The binder covers a patch of a DUF559 domain-containing protein where strands, neighbouring helices and loops present a mix of charged and hydrophobic side chains. It is a 71-residue minibinder that meets this surface with two helices and the loop between them. All structures and binding effects described here are computed, and none has been measured.

Target sequence: MRQPVRPSHRGFARSMRAHATKAETMLWQALRNRQLNGLKFKRQVPLDGFILDFVCFEARLIIEVDGSQHADSQGDVVRDRHFEAHSFRILRFWNEEVERNLDAVCEAILQETKGRG

Starting binder: SVPALRALGERLSDELYPSFEEEVRARRIAAGEPNAGDPNAPDTDEENREFNRRMQRLWERMFALMDRAAQ

Co-folded model of the target and the binder:
């Protein structure tokens, strides 16, 4: 993970945002319609004033792909506190991880859902 | 409060989401849809919008109750 020199990660975030829609689209195509071990995912879910990239309610699992509007440190802290208060876990992936290694991303998601029912 | 939000999250996963899924299945069956019993059938745009609308109303209701309790 690269440490930024500036308070805003706008330059670096712009590079990451250029891949955000592609990575989210690729992951959705793998998650939709219970394709991943029968788990049901929803996307763009409103929860406590936030819009979540992907949610599996059966496992109380939120999946966020880096490049979302919540990449800065302050927004992430507030968002994480709300999710912890709801008993939801957050699993985050870089856009490049999704684009380059989708199978490994899906495997990590499956591992995180074990024991949730 | 944190305990109330935690309880809501558990209710979402254990009660509210499964209940909504059963409503969708029942409606598909009543409408005679050819894949009504298929758990892998894609959700329609209308079904997704209805779920998100219910989520938004649930949050609005919860915030109103928390505000009233704080007064």

Each variant makes one swap in the template, the best design so far, and is compared with it.

## Variant 1: F51H

F51H, in the binder's second helix, is predicted to bind worse. Phe51 lies against target Lys42 and Phe57, whereas the histidine variant cannot be placed reliably on the target. A smaller, more polar ring probably makes a poor partner for an aromatic face and lysine's hydrocarbon stem.

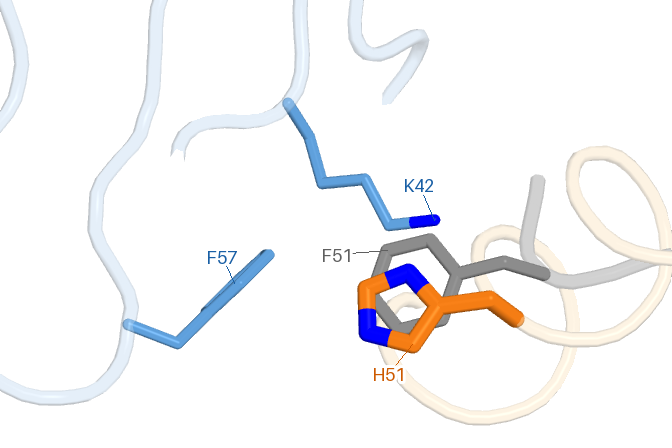
F51H, with the old side chain in gray, the new one in orange, and target Lys42 and Phe57 in blue. Throughout, dashed lines are the polar contacts of just the one model drawn; the text counts only contacts that most of the models share.

## Variant 2: E21I

With E21I in the first helix, the design is predicted to bind worse. Glu21 forms a salt bridge with target Lys40, which isoleucine cannot do. The variant's docking is uncertain, so the lost charge pair is a likely cause only.

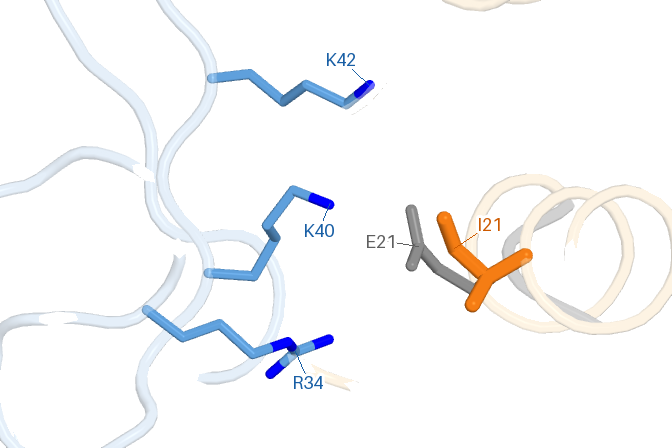
E21I laid onto the template's pose, with target Arg34, Lys40 and Lys42.

## Variant 3: N48Q

The second-helix swap N48Q is predicted to bind better and enters the template. Asn48 hydrogen-bonds to target Lys42, while Gln48, longer by one methylene, reaches the backbone of target Arg43. Elsewhere, binder Glu21, Asn40 and Pro42 gain packing against target Lys40, Arg34 and Asn33, respectively. The longer amide may let the binder's loop settle closer.

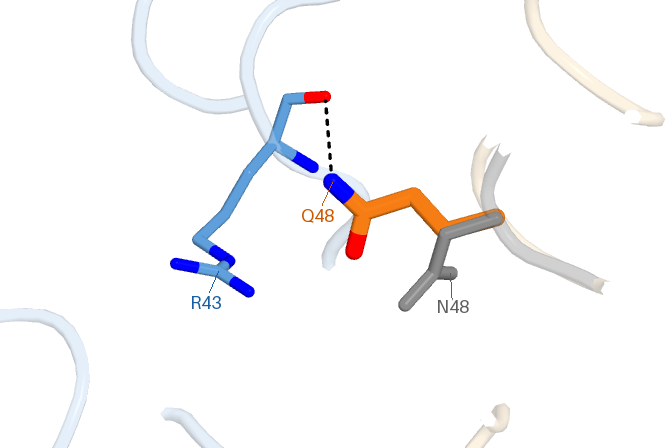
N48Q and target Arg43, with the old binder laid onto the new pose.

## Variant 4: F51L

F51L is predicted to bind far worse. With the ring that rests on target Lys42 and Phe57 gone, no dependable complex emerges. Leucine keeps the hydrophobicity and histidine keeps a flat ring, yet neither serves, which suggests that this site needs both.

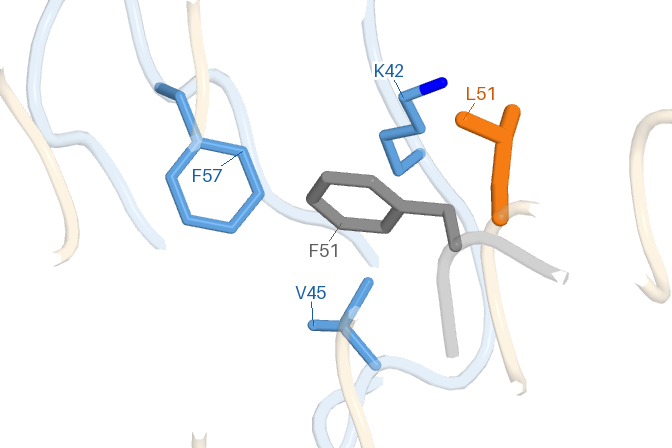
F51L laid onto the template's pose, with target Lys42, Val45 and Phe57.

## Variant 5: D45Q

Predicted binding is far worse after D45Q. Asp45, early in the second helix, only grazes target Arg43, and the variant has no well-defined placement. The contacts do not explain so large a loss, though the negative charge might stabilize the start of the helix or complement the basic surface nearby.

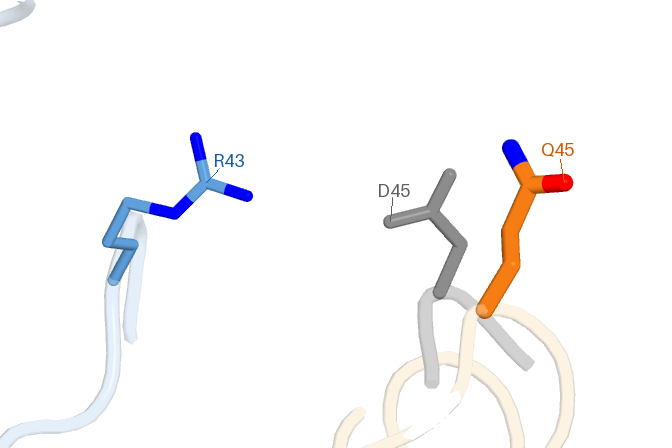
D45Q laid onto the template's pose, beside target Arg43.

## Variant 6: F63L

Late in the second helix, F63L gives a design predicted to bind far worse. Phe63 covers target loop residues Arg6, Asp48 and Gly49, and with leucine the binding mode is unresolved. A broad ring plausibly fits over the exposed backbone around a glycine better than a short, branched chain does.

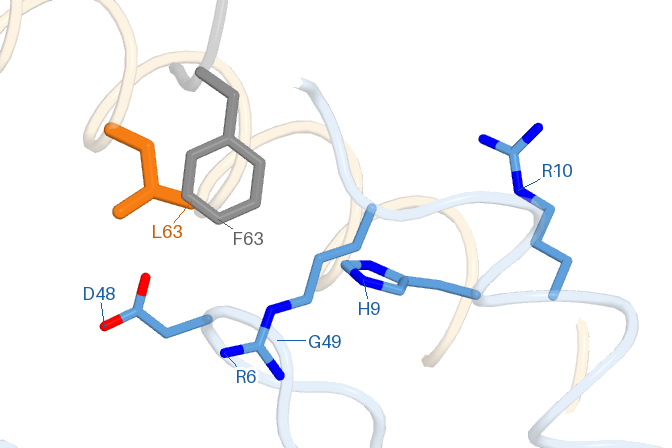
F63L among target Arg6, His9, Arg10, Asp48 and Gly49.

## Variant 7: Q56V

The Q56V variant is predicted to bind worse. Gln56 leans from the second helix onto target Pro46, but the valine complex is too uncertain to read contacts from. Valine's shorter reach and lower preference for helices could both contribute.

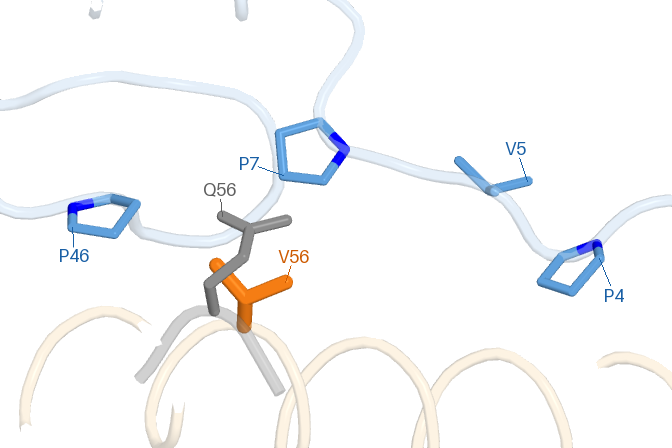
Q56V near target Pro4, Val5, Pro7 and Pro46.

## Variant 8: D14I

D14I, in the first helix, is predicted to bind far better and is carried forward. Asp14 makes a salt bridge with target Arg60, whereas Ile14 nestles against both Arg60 and Phe88. Burying nonpolar surface here appears to be worth more than the charge pair.

The binder also shifts, which may supply part of the gain. Its Leu5 leaves target Ala85 and His86. Its Arg6 gives up a backbone hydrogen bond to Ala85, packs against target Asp48 and His82, and forms a salt bridge with that aspartate.

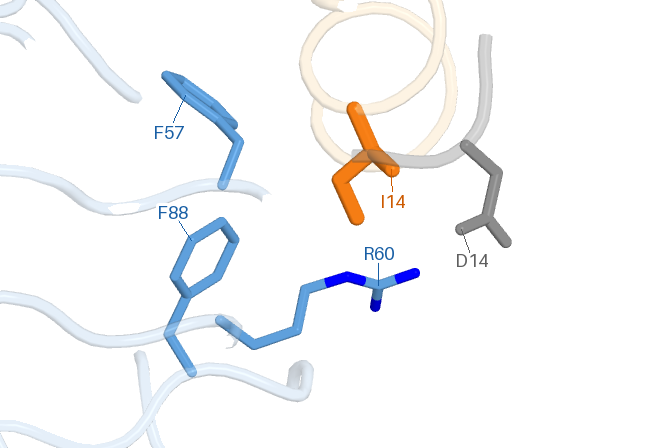
D14I with target Phe57, Arg60 and Phe88, the old binder laid onto the new pose.

## Variant 9: E10N

E10N is predicted to bind about as well as the template, which stays. Like Glu10, Asn10 in the first helix touches target His86, and it adds a hydrogen bond to target Asp48. Binder Met55 meanwhile loses contact with target Phe57, so the changes may cancel.

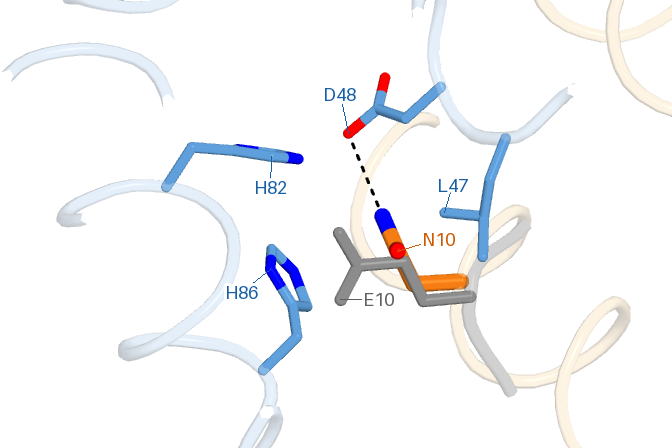
E10N facing target Leu47, Asp48, His82 and His86.

## Variant 10: P42S

The loop swap P42S leaves predicted binding essentially unchanged and is not kept. Proline's packing against target Asn33 gives way to a hydrogen bond from serine to the same residue, apparently an even trade.

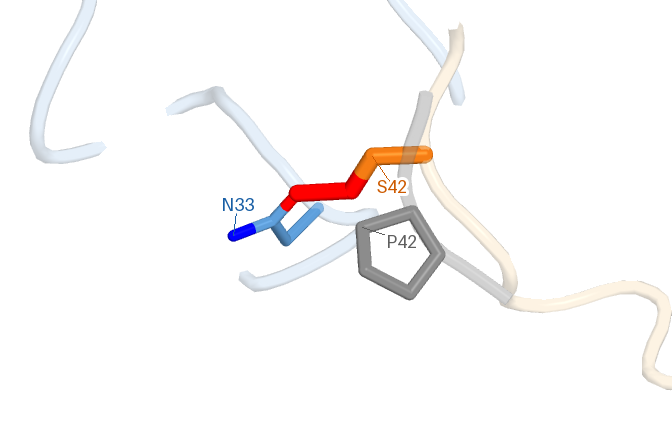
P42S beside target Asn33.

## Variant 11: E10D

With E10D, the design is predicted to bind worse. Asp10 keeps the contact with target His86 and adds a hydrogen bond to it, but the shorter side chain puts its charge close to target Asp48. Repulsion probably outweighs both that bond and a new salt bridge between binder Asp45 and target Arg43.

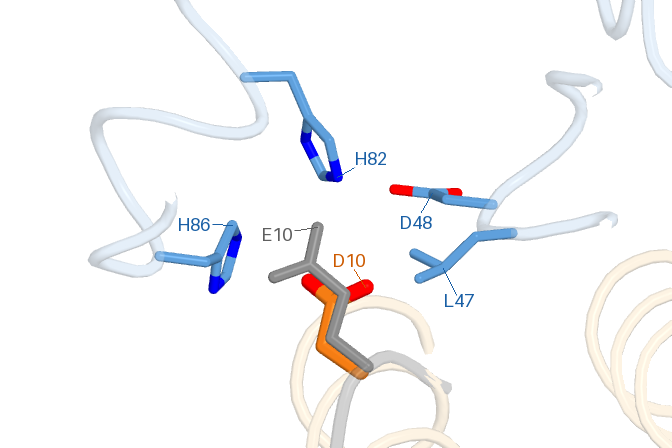
E10D with target Leu47, Asp48, His82 and His86.

## Variant 12: E10F

E10F is predicted to bind better, and this variant becomes the template. Where glutamate meets only target His86, Phe10 also reaches Leu47, Asp48, Phe83 and Phe88. The ring seems to fill a largely hydrophobic hollow that glutamate, asparagine and aspartate leave open, without bringing a charge near Asp48.

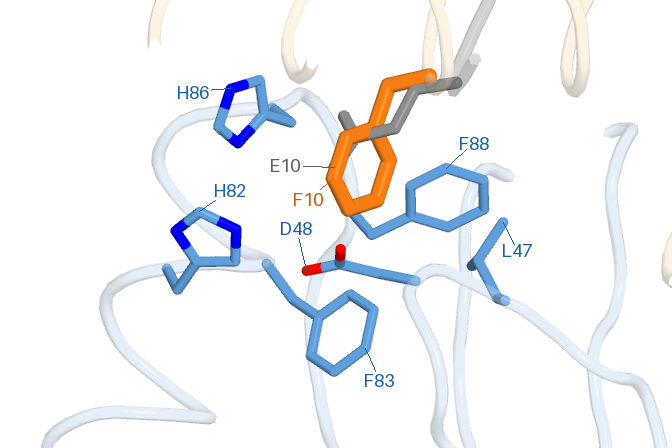
E10F among target Leu47, Asp48, His82, Phe83, His86 and Phe88.

## Variant 13: P42M

Predicted binding holds about level with P42M, so proline stays. Met42 keeps the contact with target Asn33 and extends to Arg32. Since proline, serine and methionine perform alike, this loop position looks tolerant.

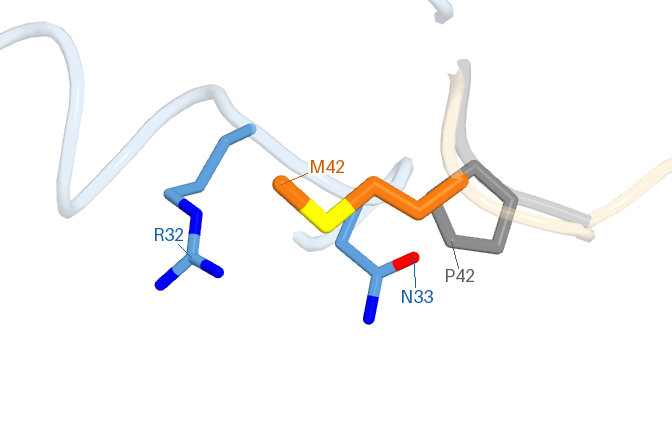
P42M next to target Arg32 and Asn33.

## Variant 14: A7I

A7I, in the first helix, is predicted to bind much like the template and is not retained. Alanine and isoleucine both merely brush target His86, so the added bulk presumably buries little extra surface.

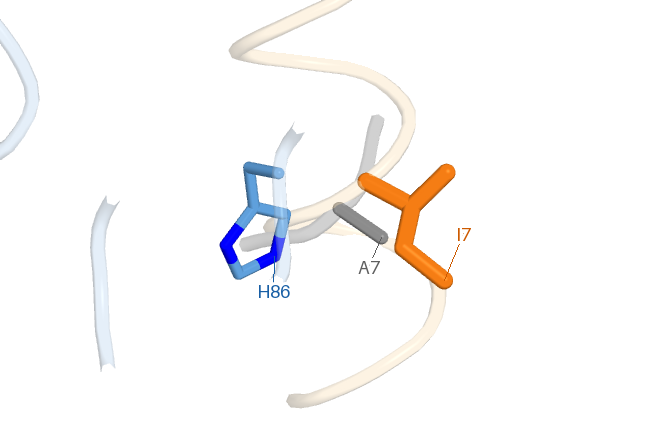
A7I near target His86.

## Variant 15: W59F

Little changes in predicted binding with W59F, and the template keeps tryptophan. Trp59, in the second helix, sits on target Leu47 and Asp48, while Phe59 sits on Asp48 and Gly49. Binder Met55 picks up Leu47, and binder Phe63 loses Asp48 and Gly49. Much the same surface stays covered, which may explain the tie.

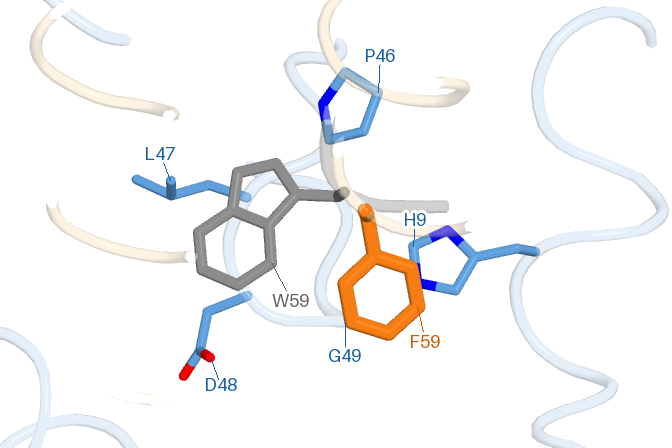
W59F with target His9, Pro46, Leu47, Asp48 and Gly49.

## Variant 16: D67N

The D67N variant is predicted to bind about equally well and is set aside. Asp67, near the end of the second helix, has no consistent partner, while Asn67 touches target Val5. This peripheral contact seems to add little.

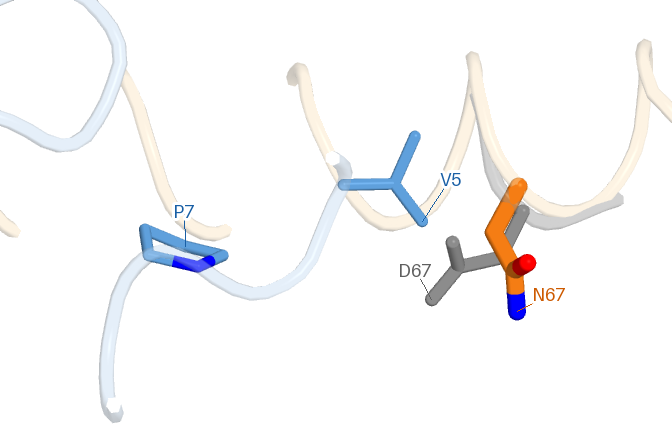
D67N near target Val5 and Pro7.

## Variant 17: N52D

N52D, in the second helix, is predicted to bind worse. Asn52 hydrogen-bonds to the backbone of target Arg43 and Gln44 and rests on Pro46, but Asp52 keeps only the proline contact. Aspartate cannot donate a hydrogen bond to a backbone carbonyl, which likely explains the loss. New packing between binder Tyr17 and target Lys40 does not make up for it.

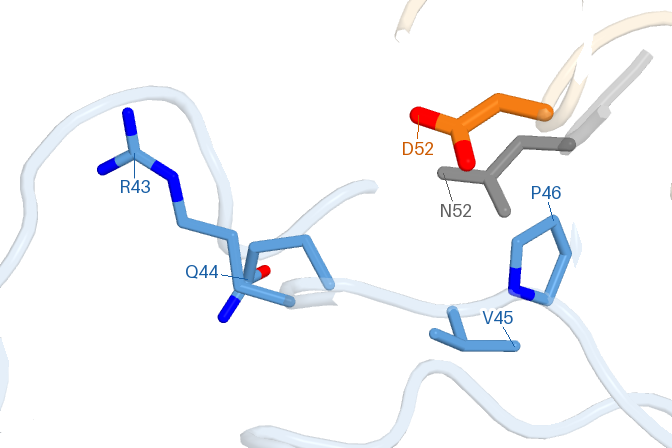
N52D alongside target Arg43, Gln44, Val45 and Pro46.

## The resulting design

The best design combines N48Q, D14I and E10F. It is predicted to bind far better than the starting binder, and its interface is modelled with confidence.

Final binder: SVPALRALGFRLSIELYPSFEEEVRARRIAAGEPNAGDPNAPDTDEEQREFNRRMQRLWERMFALMDRAAQ

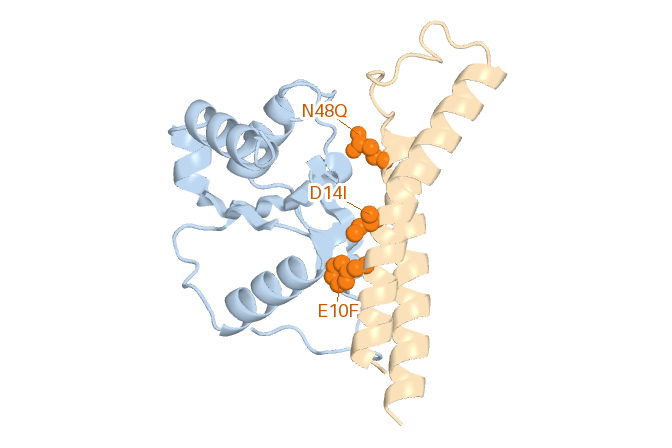
The final complex, with the target in pale blue, the binder in pale orange and the side chains that differ from the start as orange spheres.

## What this target wants

On the binder's first helix, the predictions favor hydrophobic side chains around target Phe88: phenylalanine at position 10, reaching target Leu47 and Phe83, and isoleucine at 14, against target Arg60. Aspartate is disfavored at both. An acid does suit position 21, which joins binder Asp43 in pairing with target Lys40 and Lys42.

On the second helix, they favor phenylalanine at 51, over target Lys42 and Phe57, and at 63, over target Asp48 and Gly49. Leucine is very costly at either, and histidine is also a loss at 51. Position 52 prefers asparagine, which can hydrogen-bond to the target's strand backbone, to aspartate. Glutamine is favored over valine at 56 and over asparagine at 48, although the Gln48 hydrogen bond is not among the final modelled contacts. Binder Asp45 is best kept despite its slight contact.

Binder positions 7, 42, 59 and 67 tolerate the swaps tried, with no clear predicted gain. Overall, the predictions favor filling the hydrophobic site by target Phe88 while keeping the rings at 51 and 63, the amide at 52 and the acid at 21, and avoiding a negative charge close to target Asp48.